# Designing a nanobody against a bacterial protein domain

The target is a bacterial protein containing a gamma-butyrobetaine hydroxylase-like N-terminal domain. The site spans a strand near its N-terminus, a second strand, their adjoining loops and a helix residue.

Target sequence: MIAPKEIRKQGGKSLKITWSDNHPSEYTFRLLRQNCQCAMCVDERSGAQILKKEEVPVALDGLQVNIVGNYALGITFGDGHSTGIFVYKHLRKICPCEQCKAESKPAEAKIYLDKEDLKTRVD

Starting nanobody (VHH): QVQLQESGGGLVQPGGSLRLSCAASGTEIIIVYMGWYRQAPGKERELVASIYLATNTKYAESVEGRFTISRDNVKNTLYLQMNSLKPEDTAMYYCRDESSGSWGQGTQVTVSS

Backbone model:
């Protein structure tokens, strides 16, 4: 299970996370803002992107970062956006380092499907 | 640098309760892993309880069922609720940020009749 060992907010500009597998990730707050999946950024009905990523300020600060349960971080951004909950699995997935970019492929979800039960198990 | 300050210690009778607090301030570290330790005179400092993230807790066998570690994610404050206190719990209690290794100054707990 992926989880943070250390989290550091560096000068209001970036967030550095060392993960449980010792992988280091560093995110600008602009990148985090561009990948926010709250209801104000992504239409909950259609999944369409409401936030236009190019409209996020280039020099966006992170004002506050706090732990949410065992699964996420809450982030308050310098543009006033404070509804962002960033699940650790999502944060790990969007790591911008060169290794993670090279490995970034659509995760193929292997769902066990019993042919006889398919219509009752998948909606 | 993380700066840690404990409070809530004092003198209490056996069977009593105390609640210790540890306030974290200073650095831009978001503290994810914290512990309470104690040291009695002439003894080594020992782990009492630890908490990882919000609810992943561990306890020393001698305090399990009597002590409860918790944190306030908003106030960035660590707590130790100590119930059913015994004379053997008499010690200086310290909080520690396990990620950085930083220690607080300690708060004295004395259990005596």
């Amino acid at each position: 299970m992926i989880a943070p060992k250390e989290i550091r907010k560096q000068g209001g500009k970036s967030l550095k996370i060392t993960w449980s597998d010792n992988h280091p990730s560093e995110y600008t707050f602009r990148l985090l803002r561009q990948n926010c999946q709250c209801a104000m950024c992504v239409d909950e009905r259609s999944g369409a992107q409401i936030l236009k990523k190019e409209e996020v300020p280039v020099a966006l600060d992170g004002l506050q970062v706090n732990i949410v349960g065992n699964y996420a971080l809450g982030i308050t951004f310098g543009d006033g956006h404070s509804t962002g909950i960033f699940v650790y699995k999502h944060l790990r997935k969007i790591c911008p380092c060169e290794q993670c970019k090279a490995e970034s492929k659509p995760a193929e979800a292997k769902i066990y499907l019993d042919k006889e039960d398919l219509k009752t198990r998948v909606d | 640098q993380v700066q840690l300050q404990e409070s809530g210690g004092g003198l209490v009778q056996p069977g009593g309760s105390l609640r210790l607090s540890c306030a974290a301030s200073g650095t831009e570290i978001i503290i994810v892993y914290m512990g309470w330790y104690r040291q009695a005179p002439g003894k080594e400092r020992e782990l009492v309880a630890s908490i990882y993230l919000a609810t992943n807790t561990k306890y020393a066998e001698s305090v399990e069922g009597r002590f409860t570690i918790s944190r306030d994610n908003v106030k960035n404050t660590l707590y130790l609720q100590m119930n059913s206190l015994k004379p053997e719990d008499t010690a200086m209690y310290y909080c520690r940020d396990e990620s950085s290794g930083s220690w607080g100054q300690g708060t004295q707990v004395t259990v005596s009749s």

Nothing here is measured: the structures are predicted, and each mutation's effect is inferred from a model's assessment of the interface. Mutations are always in the binder and are made on the running best, initially the starting nanobody. Numbering is sequential along each chain, with no antibody scheme.

## Round 1: E28N + T55G

Q: In CDR1, Glu28 forms a backbone hydrogen bond and a salt bridge with target Lys9. In CDR2, Thr55 hydrogen-bonds to target Asn70. Would you expect E28N + T55G to destabilise the complex?

A: Yes, the predicted destabilisation is large, and the model finds no reliable pose. Asparagine lacks the charge for a salt bridge and glycine has no side chain, so either change could contribute.

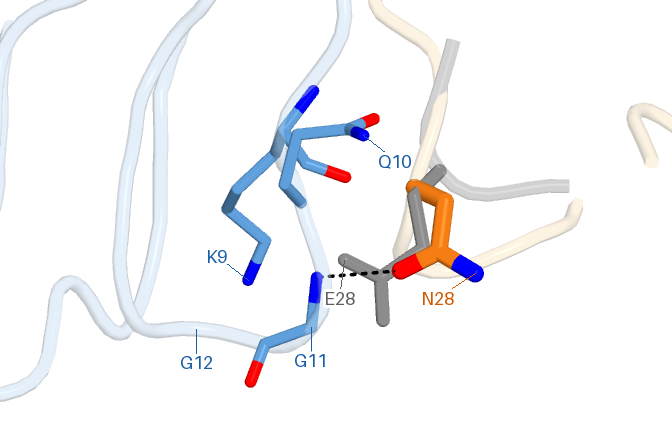
E28N near target Lys9 and Gln10, with the old side chain in gray, the new in orange and target residues in blue. The close-ups each come from a single predicted structure, whose polar contacts are dashed; the text goes by what most predictions agree on, which may be fewer bonds.

## Round 2: Y52F + T55Y

Q: Tyr52, in CDR2, rests against target Ala3 and hydrogen-bonds to the Pro4 backbone, while Thr55 bonds to target Asn70. Y52F + T55Y: keep or toss?

A: Toss; predicted binding worsens. Phe52 still touches Ala3 but has no hydroxyl for Pro4. Tyr55 lies against Asn70 and bonds to it only through the backbone. The lost side-chain hydrogen bonds may explain the decline.

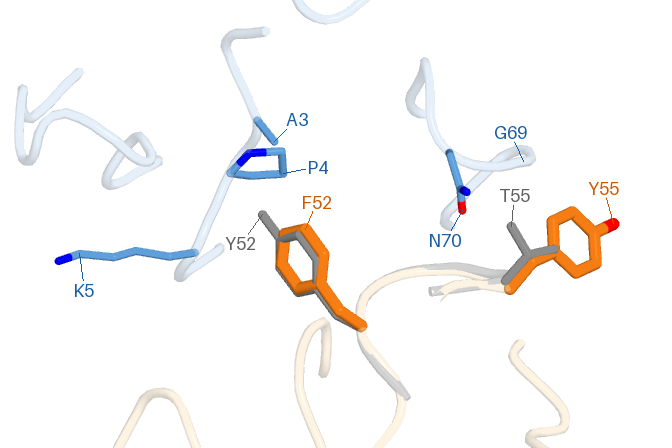
Y52F + T55Y with target Ala3, Pro4 and Asn70.

## Round 3: Y52L + S99Y

Q: Tyr52 contacts target Ala3 and Pro4, and Ser99 in CDR3 hydrogen-bonds to the backbone of target Lys5. How would Y52L + S99Y change the interaction?

A: It is predicted to strengthen it, and this becomes the running best. Leu52 only grazes target Asn70, while Tyr99 lies against Lys5, whose long carbon chain can suit an aromatic ring. In the framework, Val74's backbone gains a hydrogen bond to target Gln64, and Asn76 gains one to the target's Val65 backbone. The binder may be reseating itself, though neither mutation can be credited alone.

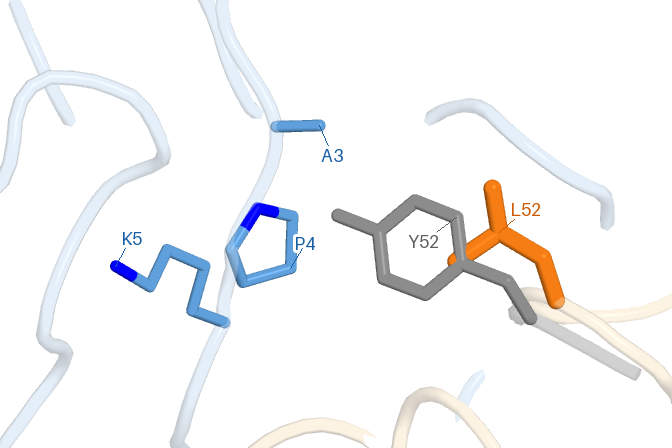
Y52L beside target Ala3, Pro4 and Lys5.

## Round 4: T27F + I31S

Q: In CDR1, Thr27 has no steady target contact and Ile31 just brushes target Ile67. Would you expect T27F + I31S to destabilise the complex?

A: Yes, severely in the prediction, with no dependable pose. The sparse original contacts do not explain this; one or both mutations may disturb the loop's shape.

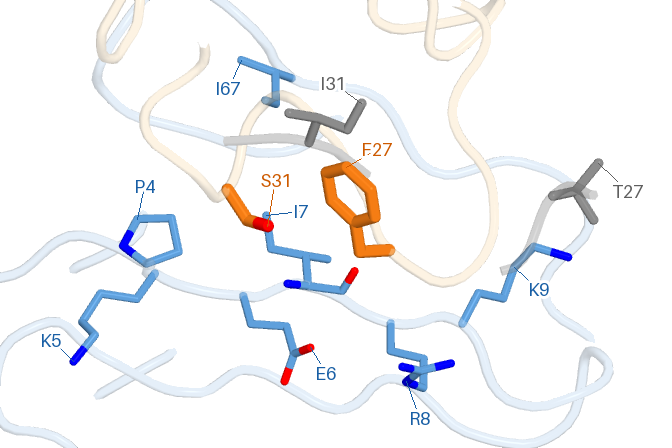
T27F + I31S laid onto the earlier design's pose, near target Pro4 through Lys9 and Ile67.

## Round 5: I30V + N56K

Q: Ile30 pairs its backbone with target Ile7 and nestles among target Ile7, Val65 and Ile67. Asn56, in CDR2, hydrogen-bonds to target Asn70. I30V + N56K: keep or toss?

A: Toss; binding is expected to weaken. Val30 keeps the same partners, Lys56 touches Asn70 without bonding, and the binder's Asn76 loses its bond to Val65. The smaller valine may fill the hydrophobic patch less well, or the lost bonds may matter more.

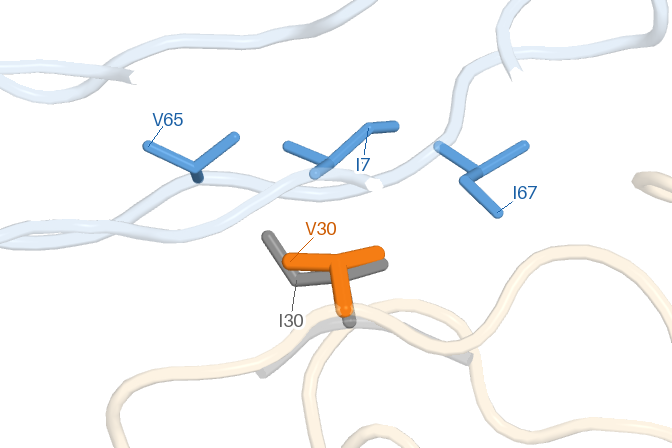
I30V among target Ile7, Val65 and Ile67.

## Round 6: L52F + L53W

Q: Leu52 skims target Asn70, and Leu53 sits against target Pro4, Ile67, Asn70 and Tyr88. How would L52F + L53W change the interaction?

A: The model has it weakening greatly. Phe52 makes no steady contact. Trp53 keeps leucine's partners and adds target Ala3, but the binder's Ala54 and Thr55 lose their hydrogen bonds to Asn70. The added bulk may push CDR2 out of position.

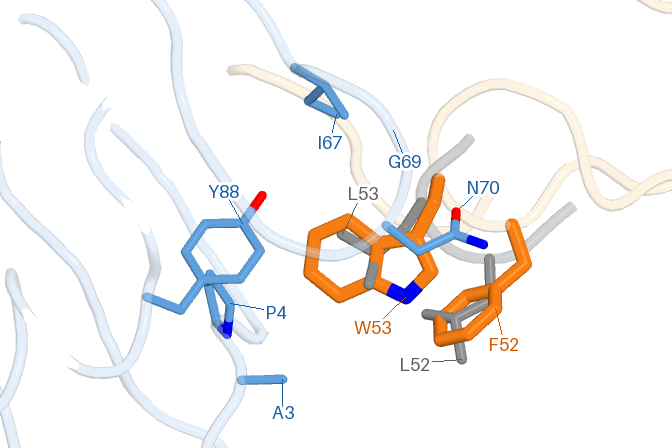
L52F + L53W with target Ala3, Pro4, Ile67, Asn70 and Tyr88.

## Round 7: I30Y + T55H

Q: Ile30 occupies the target's Ile7, Val65 and Ile67 patch, and Thr55 bonds to target Asn70. Would you expect I30Y + T55H to destabilise the complex?

A: Yes, computed stability drops sharply, and the placement becomes uncertain. Tyrosine may be too large for the patch, and histidine may not reproduce threonine's bonding geometry.

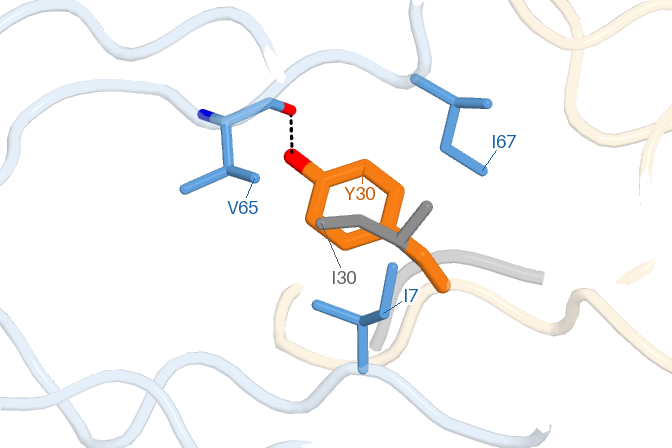
I30Y beside target Ile7, Val65 and Ile67.

## Round 8: I29K + Y99L

Q: Ile29 lies along target Arg8, and Tyr99 along target Lys5. I29K + Y99L: keep or toss?

A: Toss; modelled binding declines. Lys29 touches target Glu6 and Arg8, bringing its positive charge close to the arginine's. Leu99 still meets Lys5. Repulsion is a plausible cause, as is losing the ring's broad surface.

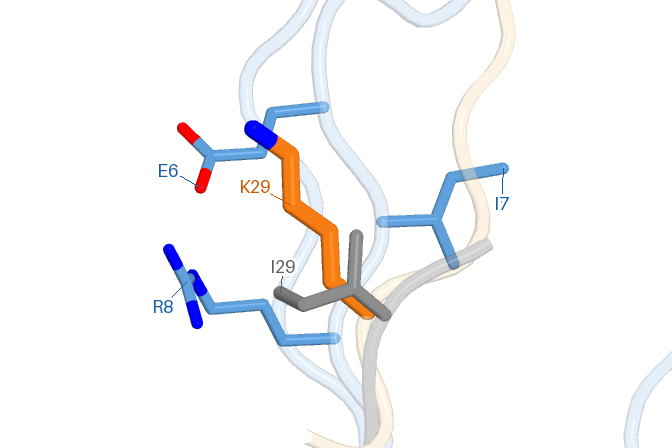
I29K near target Glu6 and Arg8.

## Round 9: L53E + T55Y

Q: Leu53 contacts target Pro4, Ile67, Asn70 and Tyr88, while Thr55 bonds to Asn70. How would L53E + T55Y change the interaction?

A: It is predicted to weaken it substantially. Glu53 touches Asn70 and hydrogen-bonds to Tyr88, but leaves Pro4 and Ile67. Tyr55 rests on target Gly69, no longer bonded to Asn70. The new bond apparently cannot repay these losses, and a charge probably suits this largely nonpolar spot poorly.

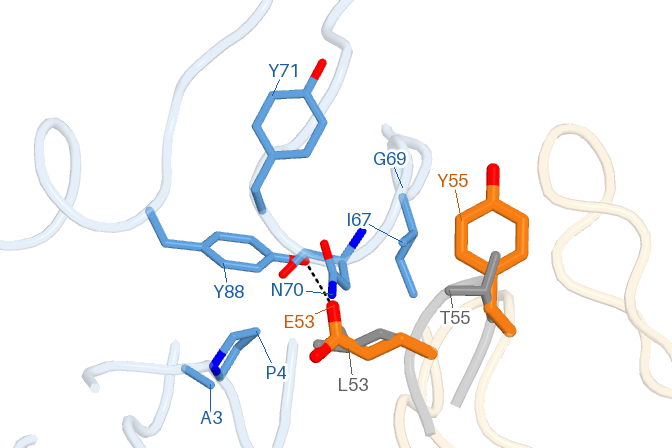
L53E + T55Y with target Pro4, Ile67, Gly69, Asn70 and Tyr88.

## Round 10: I29T + L53V

Q: Ile29 leans on target Arg8, and Leu53 spans target Pro4, Ile67, Asn70 and Tyr88. Would you expect I29T + L53V to destabilise the complex?

A: Yes, the expected loss is large, and no convincing pose emerges. Both mutations remove nonpolar surface, and valine may be too short to reach leucine's partners.

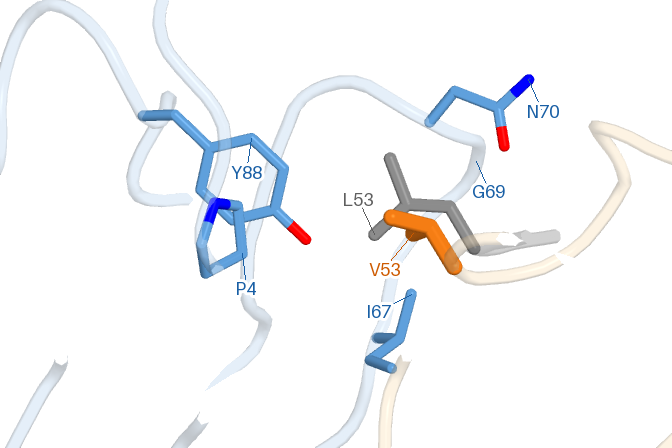
L53V near target Pro4, Ile67, Asn70 and Tyr88.

## Round 11: V32K + L52I

Q: Val32, in CDR1, fits against target Pro4, Lys5 and Ile7, while Leu52 lightly touches target Asn70. V32K + L52I: keep or toss?

A: Toss; predicted binding is far poorer, and the model cannot place the binder reliably. A long, charged lysine probably fits badly in valine's space beside Lys5, though isoleucine's different branching could also matter.

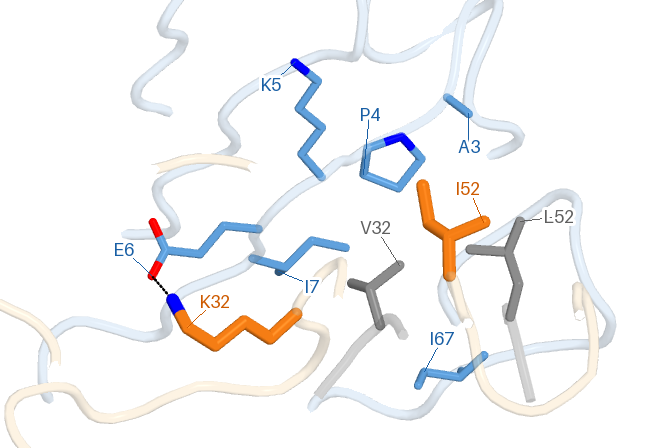
V32K + L52I near target Pro4, Lys5 and Ile7.

## Round 12: T27V + I30Y

Q: Thr27 has no regular partner, and Ile30 contacts target Ile7, Val65 and Ile67. How would T27V + I30Y change the interaction?

A: It would weaken it greatly, the model suggests, leaving no trustworthy pose. I30Y has now accompanied this result with different partner mutations, which points toward the tyrosine without isolating it.

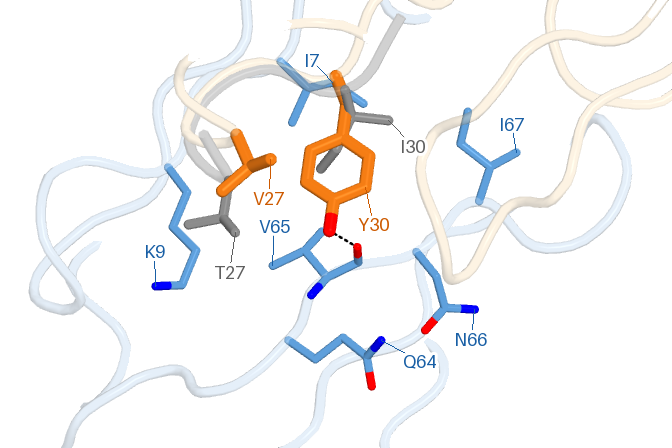
T27V + I30Y with target Ile7, Lys9, Val65 and Ile67.

## Round 13: I29V + L52H

Q: Ile29 rests on target Arg8, and Leu52 grazes target Asn70. Would you expect I29V + L52H to destabilise the complex?

A: Yes, the complex is predicted to be less stable. Val29 retains Arg8, and His52 hydrogen-bonds to the target's Pro4 backbone. The binder's Val32 gains target Ile67 and Tyr99 gains target Glu6, but Val74 and Asn76 lose their framework bonds. Tyr52 also bonded to Pro4 without those bonds present, so the two arrangements may compete.

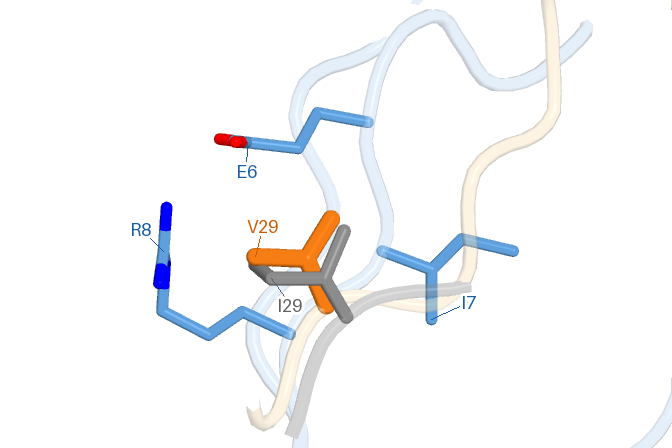
I29V beside target Glu6, Ile7 and Arg8.

## Round 14: E28V + L53V

Q: In the running best, Glu28 pairs backbones with target Lys9, and Leu53 meets target Pro4, Ile67, Asn70 and Tyr88. E28V + L53V: keep or toss?

A: Toss; computed binding falls steeply, with no settled pose. As in round 10, Val53 may be too short, but removing the negative charge near Lys9 could contribute.

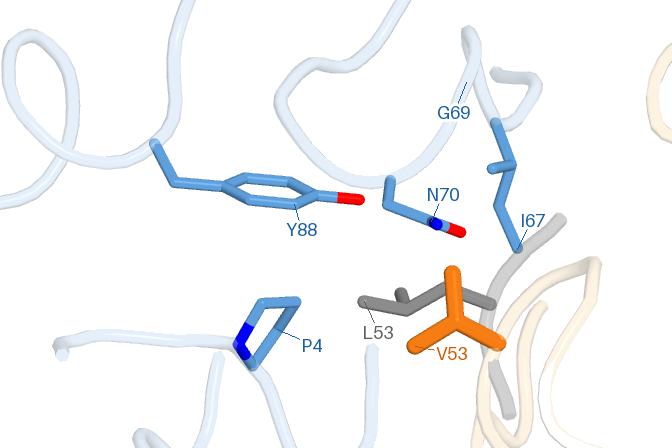
L53V with target Pro4, Ile67, Asn70 and Tyr88.

## Round 15: T27A + L53F

Q: Thr27 makes no lasting contact, and Leu53 touches target Pro4, Ile67, Asn70 and Tyr88. How would T27A + L53F change the interaction?

A: It is predicted to strengthen it, making this the running best. Ala27 brushes target Arg8. Phe53 gives up Ile67 but keeps Pro4, Asn70 and Tyr88, and the binder's Ala54 gains a backbone hydrogen bond with target Gly69. A phenyl ring may suit the proline and tyrosine rings without tryptophan's bulk, though Ala27 could share the credit.

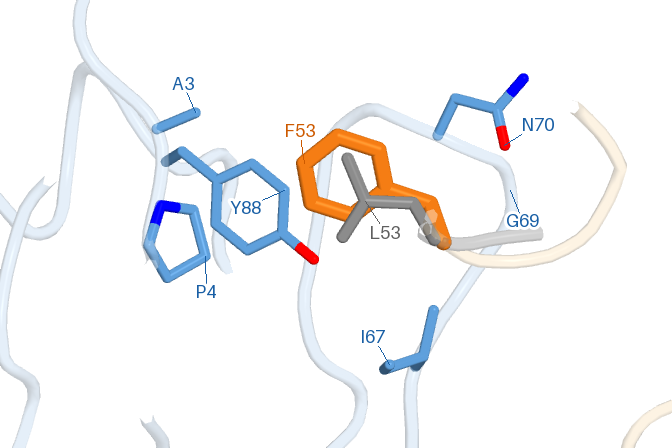
L53F among target Pro4, Gly69, Asn70 and Tyr88.

## Round 16: V32S + L52F

Q: Val32 contacts target Pro4, Lys5 and Ile7, and Leu52 sits at the fringe of target Asn70. Would you expect V32S + L52F to destabilise the complex?

A: Yes, heavily, according to the model. Ser32 hydrogen-bonds to the Pro4 and Lys5 backbones but leaves Ile7, and Phe52 finds no steady partner. The binder's Phe53 gains target Ile67, while Ile30 loses target Val65 and Ala54 loses target Gly69. The new polar bonds seem a poor exchange for the lost fit.

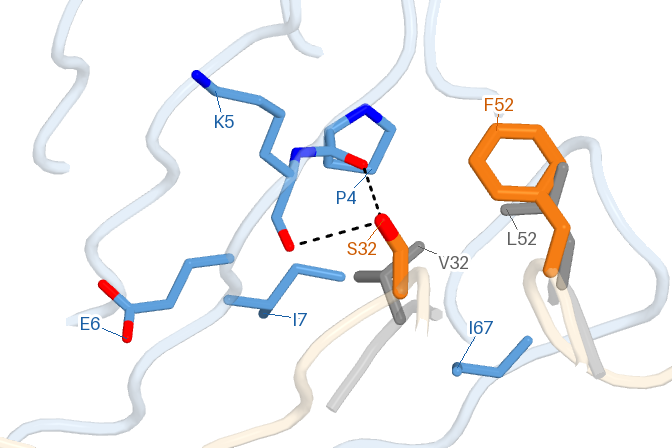
V32S + L52F with target Pro4, Lys5, Ile7 and Ile67.

## Round 17: F53M + A54Y

Q: Phe53 lies against target Pro4, Asn70 and Tyr88. Ala54 touches target Gly69 and bonds through its backbone to Gly69 and Asn70. F53M + A54Y: keep or toss?

A: Toss; expected binding is much weaker. Met53 keeps the ring's partners and adds target Ala3. Tyr54 keeps its Asn70 bond and still touches Gly69, but no longer bonds to it. In the framework, Arg71 loses target Ile67 and Asn76 loses target Val65. Flexible methionine or bulky tyrosine may shift the binder's seating.

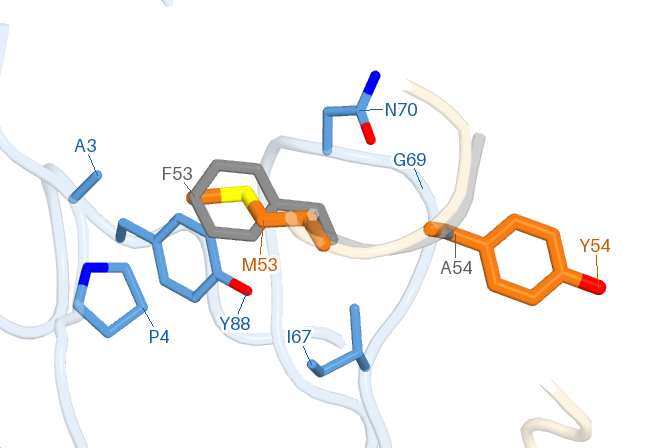
F53M + A54Y with target Ala3, Pro4, Gly69, Asn70 and Tyr88.

## Round 18: E28H + I30M

Q: Glu28 now has both backbone pairing and a salt bridge with target Lys9. Ile30 contacts target Ile7, Val65 and Ile67. How would E28H + I30M change the interaction?

A: A large weakening is predicted. His28 keeps only the backbone pairing. Met30 retains isoleucine's contacts and adds target Asn66, but framework Asn73, Val74 and Asn76 lose contacts with target Asn66, Gln64 and Val65, respectively. The missing salt bridge and the longer methionine are both plausible causes.

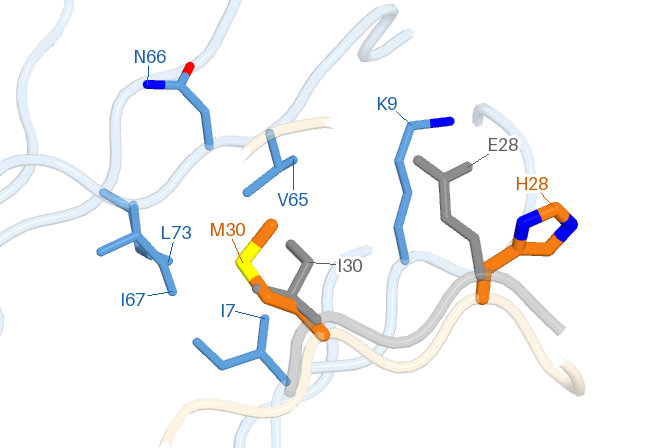
E28H + I30M with target Ile7, Lys9, Val65, Asn66 and Ile67.

## The final design

The overall best comes from round 15 and carries T27A + Y52L + L53F + S99Y. Its predicted binding is far better than the starting nanobody's, with moderate confidence in the modelled interface.

Final sequence: QVQLQESGGGLVQPGGSLRLSCAASGAEIIIVYMGWYRQAPGKERELVASILFATNTKYAESVEGRFTISRDNVKNTLYLQMNSLKPEDTAMYYCRDEYSGSWGQGTQVTVSS

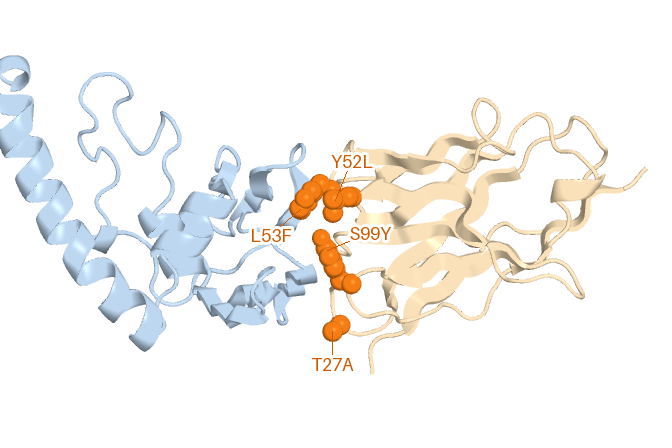
The final complex, with the target in pale blue, the binder in pale orange and side chains that differ from the start as orange spheres.

## What this target wants from a binder

Every round changes a pair of residues, so preferences at single positions are inferences.

The predictions favor a CDR1 that pairs backbones with target Ile7 and Lys9. It is best served by an acidic Glu28 facing Lys9, a nonpolar Ile29 along target Arg8, Ile30 in the target's Ile7, Val65 and Ile67 patch, and a compact, hydrophobic Val32.

In CDR2, they favor leucine at 52 and a phenyl ring at 53, against target Pro4, Asn70 and Tyr88. Small Ala54 and Thr55 supply hydrogen bonds to the target's Gly69 and Asn70 turn. In CDR3, Tyr99 covers target Lys5, while framework Arg71, Asn73, Val74 and Asn76 hold the target strand from Gln64 to Ile67.

The predictions argue against removing the charge at 28, adding positive charge at 29 or 32, and reshaping Ile30. They also disfavor phenylalanine at 52; short, charged, flexible or oversized replacements at 53; and rings at 54 or 55. An extra local contact offers little when hydrogen bonds in CDR2 or the framework are lost along the way.